# Walking a three-helix minibinder across a lumazine synthase surface

The surface covered here is mostly helical. A greasy strip of leucine, methionine, alanine and phenylalanine runs through it, with acidic and basic side chains around the edges. A good partner therefore has to bury nonpolar groups in the middle and match charges at the rim. The target is 6,7-dimethyl-8-ribityllumazine synthase from Bacteroidota, an enzyme of riboflavin biosynthesis, and the binder is a 73-residue minibinder.

Every structure and binding outcome below is a computational estimate derived from predicted interfaces; none has been measured.

Target sequence: MRIAIIEAAYYKEISAALHSGVINTLREDYGIKASSITTYSVTGAYELPLVAKWALDSKQFDGIIALGCVIKGQTDHDTYINQSVFHHFTMLALDYGKPIINGVLTTNTKDQAWARAGGNYSVERKSHKGEDCAHALMEMIQLKSKLT

Starting binder sequence: GPVPLTKEEAQAFFLAQIRQMARDEDVDVELVEFVLGFLLDYLKRRGLDDEETRREGWRIFDDFKARVERRAR

Predicted structure:
């Protein structure tokens, strides 16, 4: 089993925290070896659908986790990025028959993004988005094996 | 090349993607509604929809919307 993580690392520290949550969950909860996980980095979230398509075309991966962080109000593009990412990831997953988990955070503030990446919990407590994505990916891979 | 999905596989992937999206209570309700509507139309154009899948997609959205509205109170 091989997994691609594709990440938009514009917010480097938040991206690293999301990535760590994915890696730790896949390794500790599912026994996935580090050699079975490949990470690709780009700067912006709007680049992620193309990287996902390239990863799918390589035929090396059973599933993809996309990570990123979009803070609302930074540009007028935040709504477009959200629509593009959701739309294209679902279309690609359907076309290739492989799960793509959308782990791109969209929050109003950087503190809200940190609350989803294992940071300070003085704000309302939330699950770690990277961990949630790892569980979601493994659930989808398991579902596919039952249906095929 | 891609392995063609059966109709059942495509429907299961679609619903799982919507469930995953709907777990994130920080996403705008209107964005999720727009994406769901667009993706259901995509399934229909591909001949991959049915009434059960459409109903379940909107049920997932309705549950999500209710959770977001309770949290905002």

In the starting model, binder helix 1 lies along target residues L94, G97, M140 and L147, while helix 2 covers N82, Q83, F86, H87, T90 and M91. Binder Y42 meets M91 and L94 and hydrogen-bonds to D95. The loop between these helices carries acids: D24 pairs with target R116 and K129, D26 with K126, and D28 with K72. Each round mutates the template, meaning the best design so far.

## Round 1: A10D

Binder A10 sits on helix 1, where its small methyl group only grazes target L94. The mutation puts a negatively charged aspartate there.

The variant scores below the template, which stays unchanged. The model no longer places residue 10 reliably, so no new contact can be read. A likely reason is that a charged group suits the neighborhood of a greasy leucine poorly.

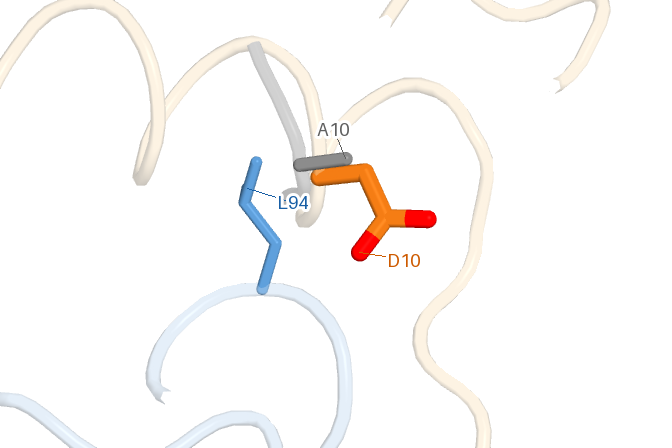
Close-up of A10D, with the old side chain in gray, the new one in orange and target residue L94 in blue. The close-ups each come from a single predicted structure, whose polar contacts are dashed; the text follows the consensus of the predictions, so the two can differ.

## Round 2: E9D + Q17N

Both mutations are on helix 1, and each shortens a side chain by one carbon while keeping its chemical character. Binder E9 rests against target T148. Q17 lies against T90 and hydrogen-bonds to the backbone of I100.

The pair is predicted to impair binding, and the template stands. Neither new residue has a dependable position in the model. Lost reach may be the cause, but the two changes cannot be separated.

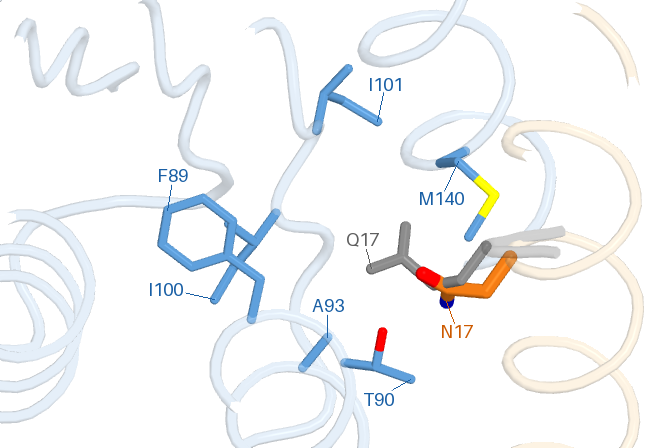
Close-up of Q17N, with target residues F89, T90, A93, I100, I101 and M140.

## Round 3: F38G + D62E

Binder F38, on helix 2, lays its ring against target H87; glycine removes that side chain entirely. D62, on helix 3, has no lasting contact with the target, and glutamate keeps its charge.

The double mutant outperforms the template in silico and replaces it. G38 now merely brushes H87, and E62 remains uninvolved. Elsewhere, A12 gains L147, F14 gains L94 and Q20 gains a hydrogen bond to E139, while E9 loses T148 and Q20 loses I101. The ring at 38 seems dispensable, but the contacts do not show which mutation helps.

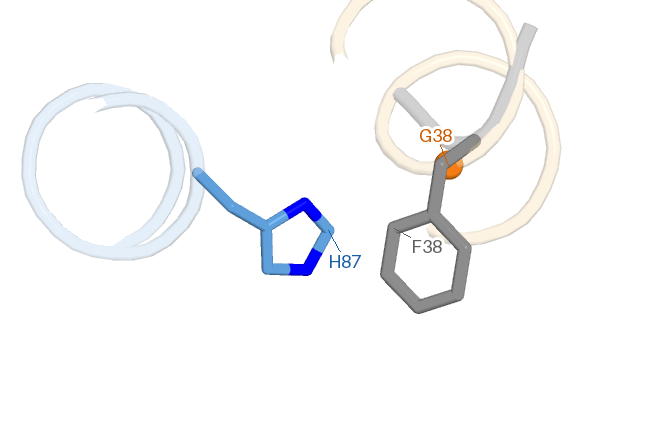
Close-up of F38G, with target residue H87.

## Round 4: L39M

Binder L39 is on helix 2 and nestles against target T90. Methionine is also nonpolar, but longer and unbranched.

This single change brings a predicted gain, so M39 joins the template. It keeps the T90 contact, and neighboring V35 now reaches T90 too. In exchange, F14 loses L94 and Q17 loses T90. The likely lesson is that this spot accepts a flexible nonpolar chain.

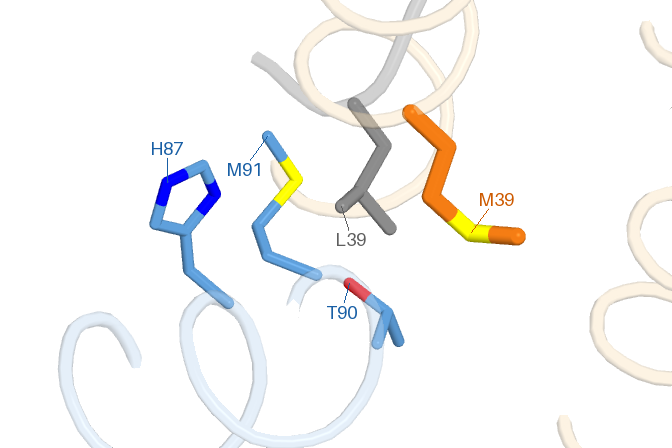
Close-up of L39M, with target residues H87, T90 and M91.

## Round 5: F13Y + Q20S + Y42W

Binder F13 covers a broad patch of the target: A93, L94, G97, K98, P99 and M140. Q20 lies against A136 and M140 and hydrogen-bonds to E139. Y42 touches M91, L94 and D95, with a hydrogen bond to D95. The mutations add a hydroxyl at 13, shorten 20 and enlarge 42.

Predicted affinity is far lower, and the template is kept. None of the three new residues is placed with confidence. Three well-connected positions change at once, so the blame cannot be assigned.

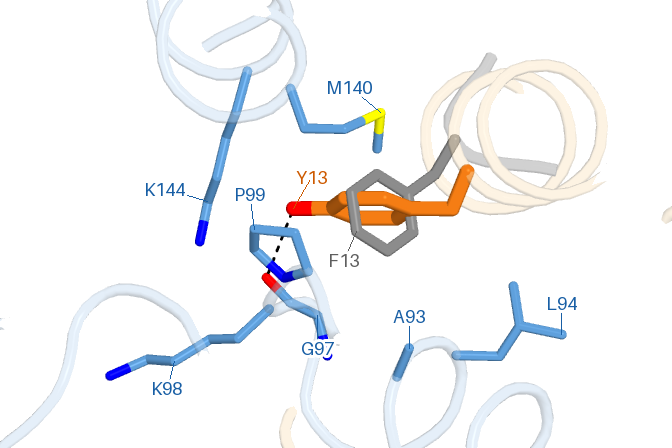
Close-up of F13Y, with target residues A93, L94, G97, K98, P99, M140 and K144.

## Round 6: Y42R

Here the tyrosine at binder position 42 is changed alone. Its ring sits over target M91 and L94 and it hydrogen-bonds to D95; arginine offers a long, positively charged chain instead.

The variant scores far below the template, which does not change. R42 forms a salt bridge with D95 and still touches M91, but it gives up L94, which M39 now contacts. The inference is that a charge pair does not make up for the lost aromatic ring.

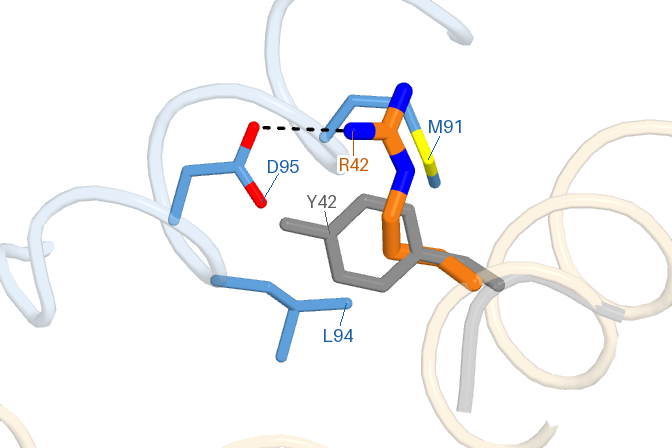
Close-up of Y42R, with target residues M91, L94 and D95.

## Round 7: D24E + F34Y

Binder D24, in the loop after helix 1, pairs with target R116 and K129. F34, on helix 2, covers Q83. Glutamate lengthens the acid by one carbon, and tyrosine adds a hydroxyl to the ring.

In silico, the pair underperforms the template by a wide margin and is dropped. Y34 still covers Q83, and E24 keeps both basic partners but comes close to D132, another acid. That repulsion may contribute, though F34Y could matter as well.

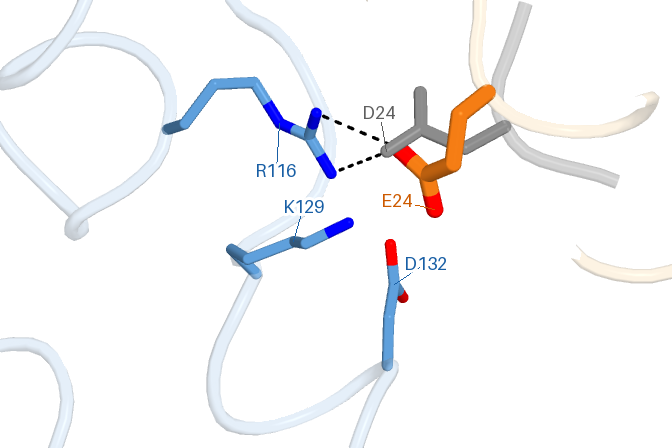
Close-up of D24E, with target residues R116, K129 and D132.

## Round 8: F13I + F14L

Two neighboring phenylalanines on helix 1 become smaller, nonpolar residues. Binder F13 spans A93, L94, G97, K98, P99 and M140 on the target, whereas F14 has only a marginal touch on L94.

The score is essentially level with the template, which is retained. I13 keeps only L94, and L14 has no lasting contact. L5 gains L94, E9 gains L147 and Q20 gains a hydrogen bond to the backbone of A136. These new contacts may offset the lost ring surface.

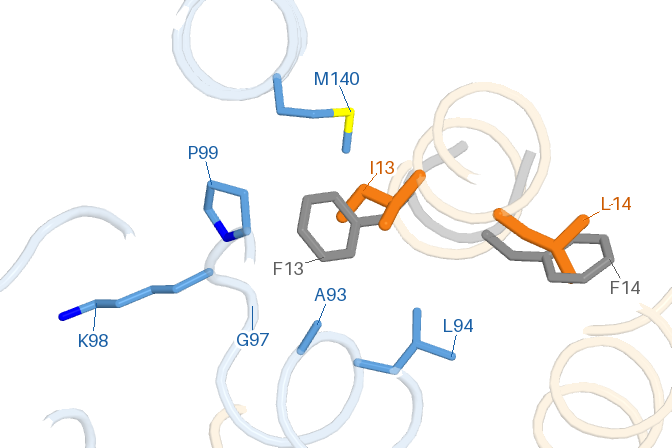
Close-up of F13I and F14L, with target residues A93, L94, G97, K98, P99 and M140.

## Round 9: P2D + D26F

Binder P2, near the chain's start, leans on target D95 and Y96. D26, in the loop between helices 1 and 2, pairs with R116 and K126. The mutations put an acid at 2 and remove one at 26.

Binding is predicted to be severely impaired, so neither is carried forward. The model gives no trustworthy position for D2 or F26. Charge offers a plausible reason: D2 would approach acidic D95, and F26 cannot pair with the basic residues.

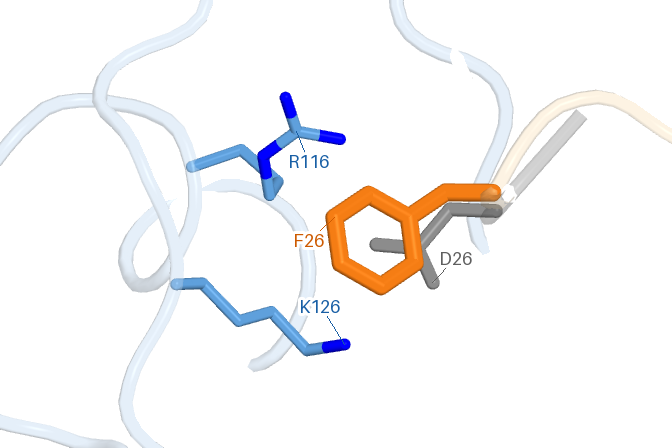
Close-up of D26F, the variant laid onto the earlier design's pose, with target residues R116 and K126.

## Round 10: L31S + Y42F

Binder L31, on helix 2, fills the space beside target N82, Q83 and F86; serine is small and polar. At 42, phenylalanine keeps the ring that meets M91 and L94 but lacks the hydroxyl of the tyrosine that hydrogen-bonds to D95.

The result is a large predicted loss, and the template remains. S31 makes only glancing contact with T79, N82 and Q83. F42 holds M91 and L94 but has no contact with D95. Lost nonpolar surface at 31 and lost polarity at 42 could both contribute.

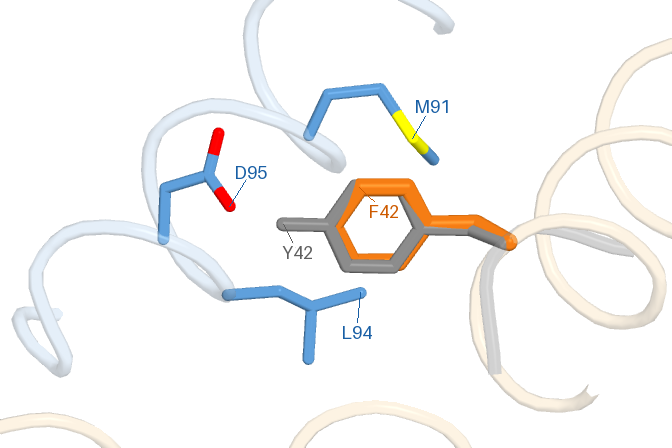
Close-up of Y42F, with target residues M91, L94 and D95.

## Round 11: G1A + A12F + D28H

Binder G1 grazes target D57, K59 and Y96. A12, on helix 1, touches L147, and D28, in the loop, forms a salt bridge with K72. The mutations add a methyl, a large ring and an imidazole, respectively.

This triple mutant falls far short of the template and is set aside. A1 gains a hydrogen bond from its backbone to D57, F12 reaches L143 and L147, and H28 contacts K72 and hydrogen-bonds to N108. Yet F13 loses A93 and L94, perhaps because the bulky F12 crowds the helix.

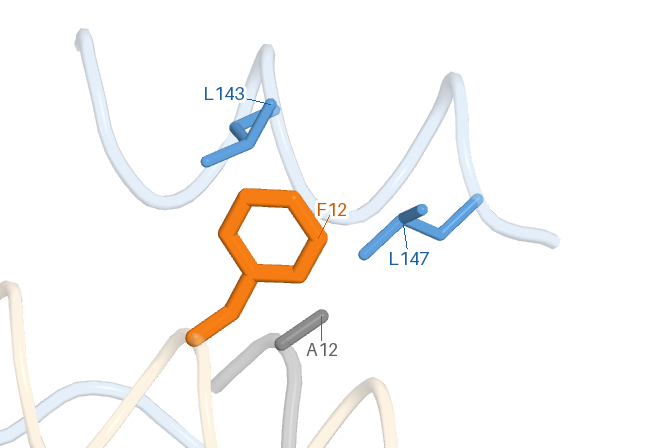
Close-up of A12F, with target residues L143 and L147.

## Round 12: F13L

Position 13 of helix 1 is now changed on its own. Binder F13 still covers A93, L94, G97, K98, P99 and M140, and leucine is smaller but equally greasy.

The mutation is predicted to improve binding, and L13 enters the template. It contacts only A93 and L94, while Q17 regains T90. A compact nonpolar side chain seems to be enough here, even with fewer direct contacts.

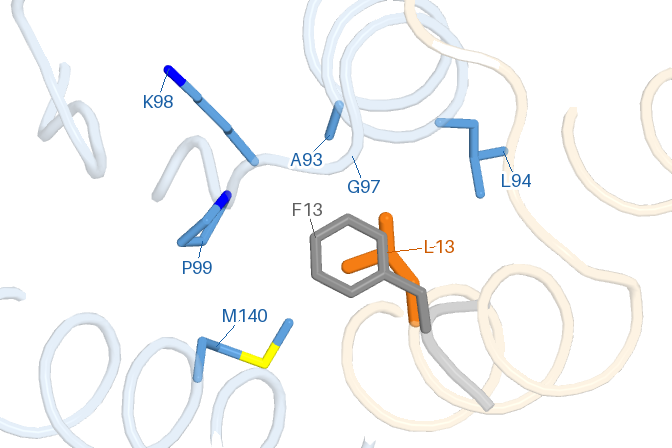
Close-up of F13L, with target residues A93, L94, G97, K98, P99 and M140.

## Round 13: D24F + R46L

Binder D24 again pairs with target R116 and K129, this time facing replacement by an uncharged ring. R46, on helix 2, has only a faint contact with D95, and leucine removes its charge.

The pair scores below the template and goes no further. F24 lies against K129 but makes no salt bridge, and L46 touches nothing lasting. Losing the acid beside two basic residues is a reasonable explanation, though R46L is not tested separately.

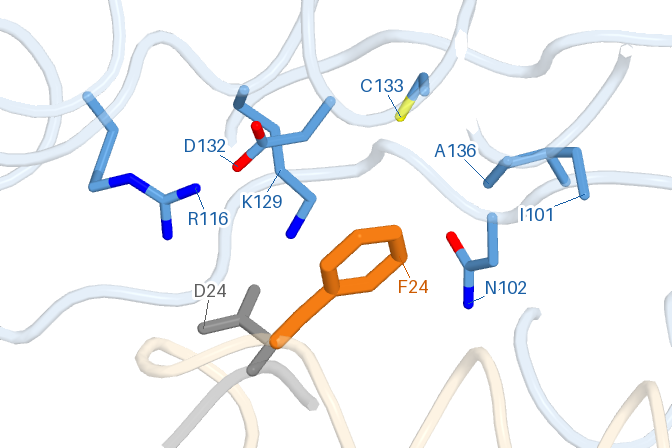
Close-up of D24F, with target residues I101, N102, R116, K129, D132, C133 and A136.

## Round 14: L5Q + Q17M + R46Q

Binder L5, in the first loop, touches target L94 and G97. Q17 rests on T90, and R46 lightly meets D95. The mutations make 5 polar, 17 nonpolar and 46 neutral.

Together they outscore the template and become part of it. Q5 hydrogen-bonds through its side chain to the backbone of L94 and stays against G97. M17 spreads over T90, A93 and L94, while Q46 has no lasting contact. A nonpolar chain plausibly suits the greasy strip at 17, but the gain belongs to the trio.

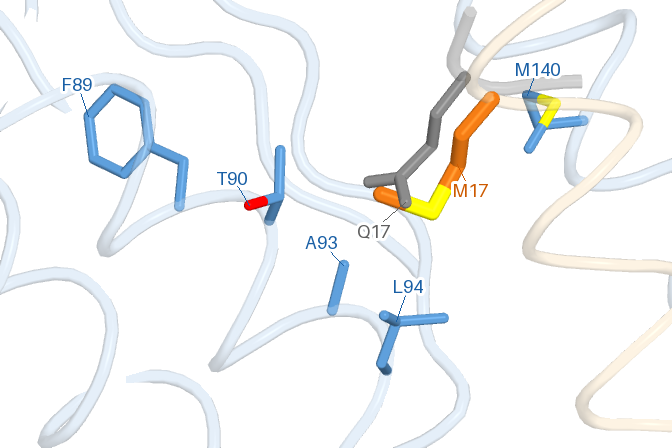
Close-up of Q17M, with target residues F89, T90, A93, L94 and M140.

## Round 15: P2Y + Q5S

Binder P2 leans on target D95 and Y96, and Q5 holds the backbone of L94 while touching G97. Tyrosine enlarges 2; serine shortens 5.

The pair underperforms the template in silico and is not kept. Y2 only skims D95 and Y96, and S5 makes no lasting contact. Serine is probably too short to replace glutamine's interactions, but the effect of P2Y is not isolated.

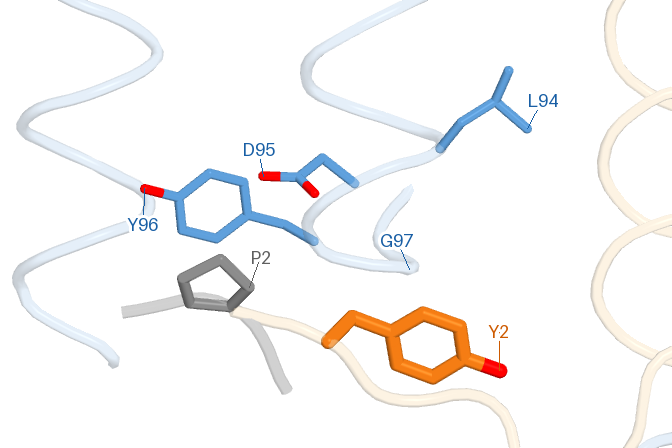
Close-up of P2Y, with target residues L94, D95, Y96 and G97.

## Round 16: R23K + V29P

Binder R23, near the end of helix 1, forms a salt bridge with target E139; lysine keeps the positive charge. V29, on helix 2, has no lasting target contact, and proline replaces it.

Predicted affinity is higher, so both mutations are carried forward. K23 keeps the E139 salt bridge, and P29 still touches nothing. D24 regains R116, while F34 loses H87 and Q20 loses the backbone of A136. Keeping the charge explains why 23 tolerates the swap, but not why the pair improves.

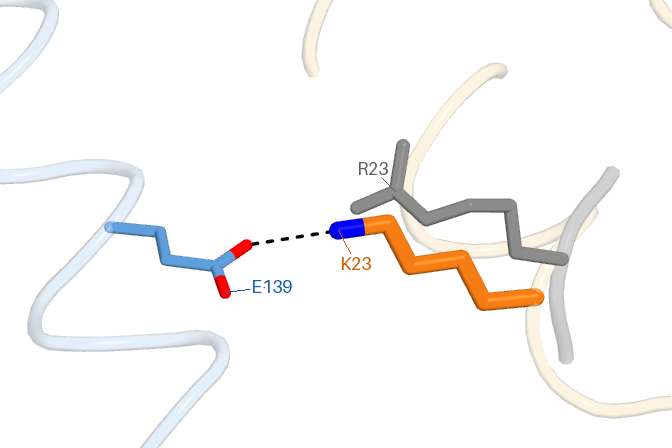
Close-up of R23K, with target residue E139.

## Round 17: A22K + V35L + Y42R

Binder A22, on helix 1, has no lasting target contact. V35, on helix 2, sits against F86 and T90, and Y42 holds M91, L94 and D95. The mutations add a charge at 22, lengthen 35 and exchange the ring at 42 for a charged chain.

The triple mutant scores far below the template, which is unchanged. None of the new residues can be placed reliably. Losing the ring at 42 may contribute, as in round 6, but this combination cannot prove it.

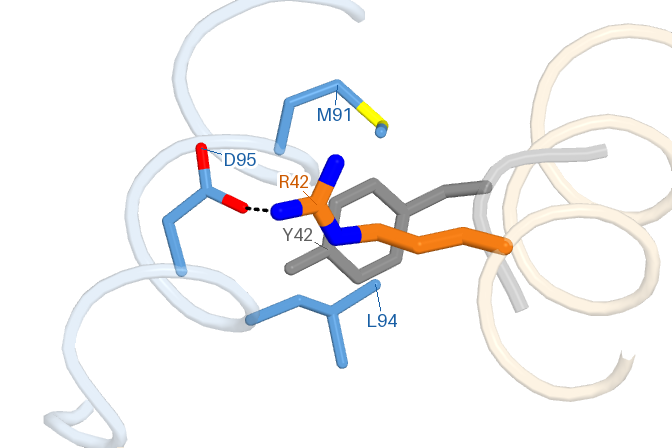
Close-up of Y42R, with target residues M91, L94 and D95.

## Round 18: Y42R

The round 6 mutation returns alone, now on a template with different neighbors. Binder Y42 still meets M91 and L94 and hydrogen-bonds to D95.

Again there is a large predicted loss, and the template stands. This time the binder's pose shifts: R42 finds no lasting partner, D24 loses R116 and F34 loses Q83. Arginine's charge again appears to be a poor substitute for the aromatic ring.

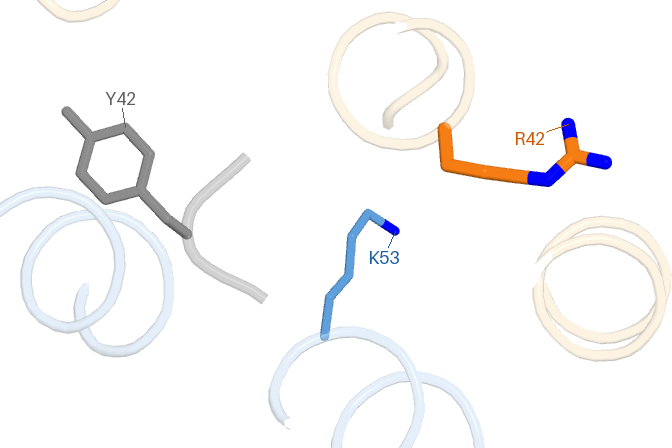
Close-up of Y42R, the old binder laid onto the new pose, with target residue K53.

## The final design

The best design is the template from round 16. It carries L5Q, F13L, Q17M, R23K, V29P, F38G, L39M, R46Q and D62E, and it scores far above the starting binder.

Final binder sequence: GPVPQTKEEAQALFLAMIRQMAKDEDVDPELVEFVLGGMLDYLKRQGLDDEETRREGWRIFEDFKARVERRAR

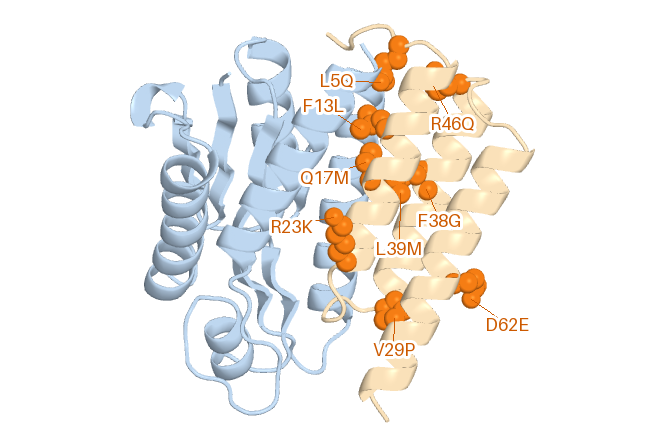
The whole final complex, with the target in pale blue, the binder in pale orange and the side chains that differ from the start as orange spheres.

## What this target wants from a binder

The predictions favor a nonpolar core along target F86, T90, A93 and L94. Binder position 39 accepts methionine and 13 prefers leucine, both shown by single mutations. Methionine at 17 and leucine at 31 fit the same pattern, but were tested only in combinations.

Y42 is the clearest anchor. Arginine alone fails there on two templates, and tryptophan and phenylalanine fare badly in combinations. The predictions favor tyrosine, which offers both a ring for M91 and L94 and a hydrogen bond to D95.

At the rim, charge should match. Aspartates at 24 and 26 face basic target residues, and every combination replacing either one scores worse. A positive residue at 23 suits E139. Near L94 and G97, glutamine at 5 looks useful and serine too short, again with the doubt that comes from joint changes.

The predictions advise against an acid at position 10. They also give reason for caution about bulk at 12 and about replacing proline at 2, although neither change was tested alone.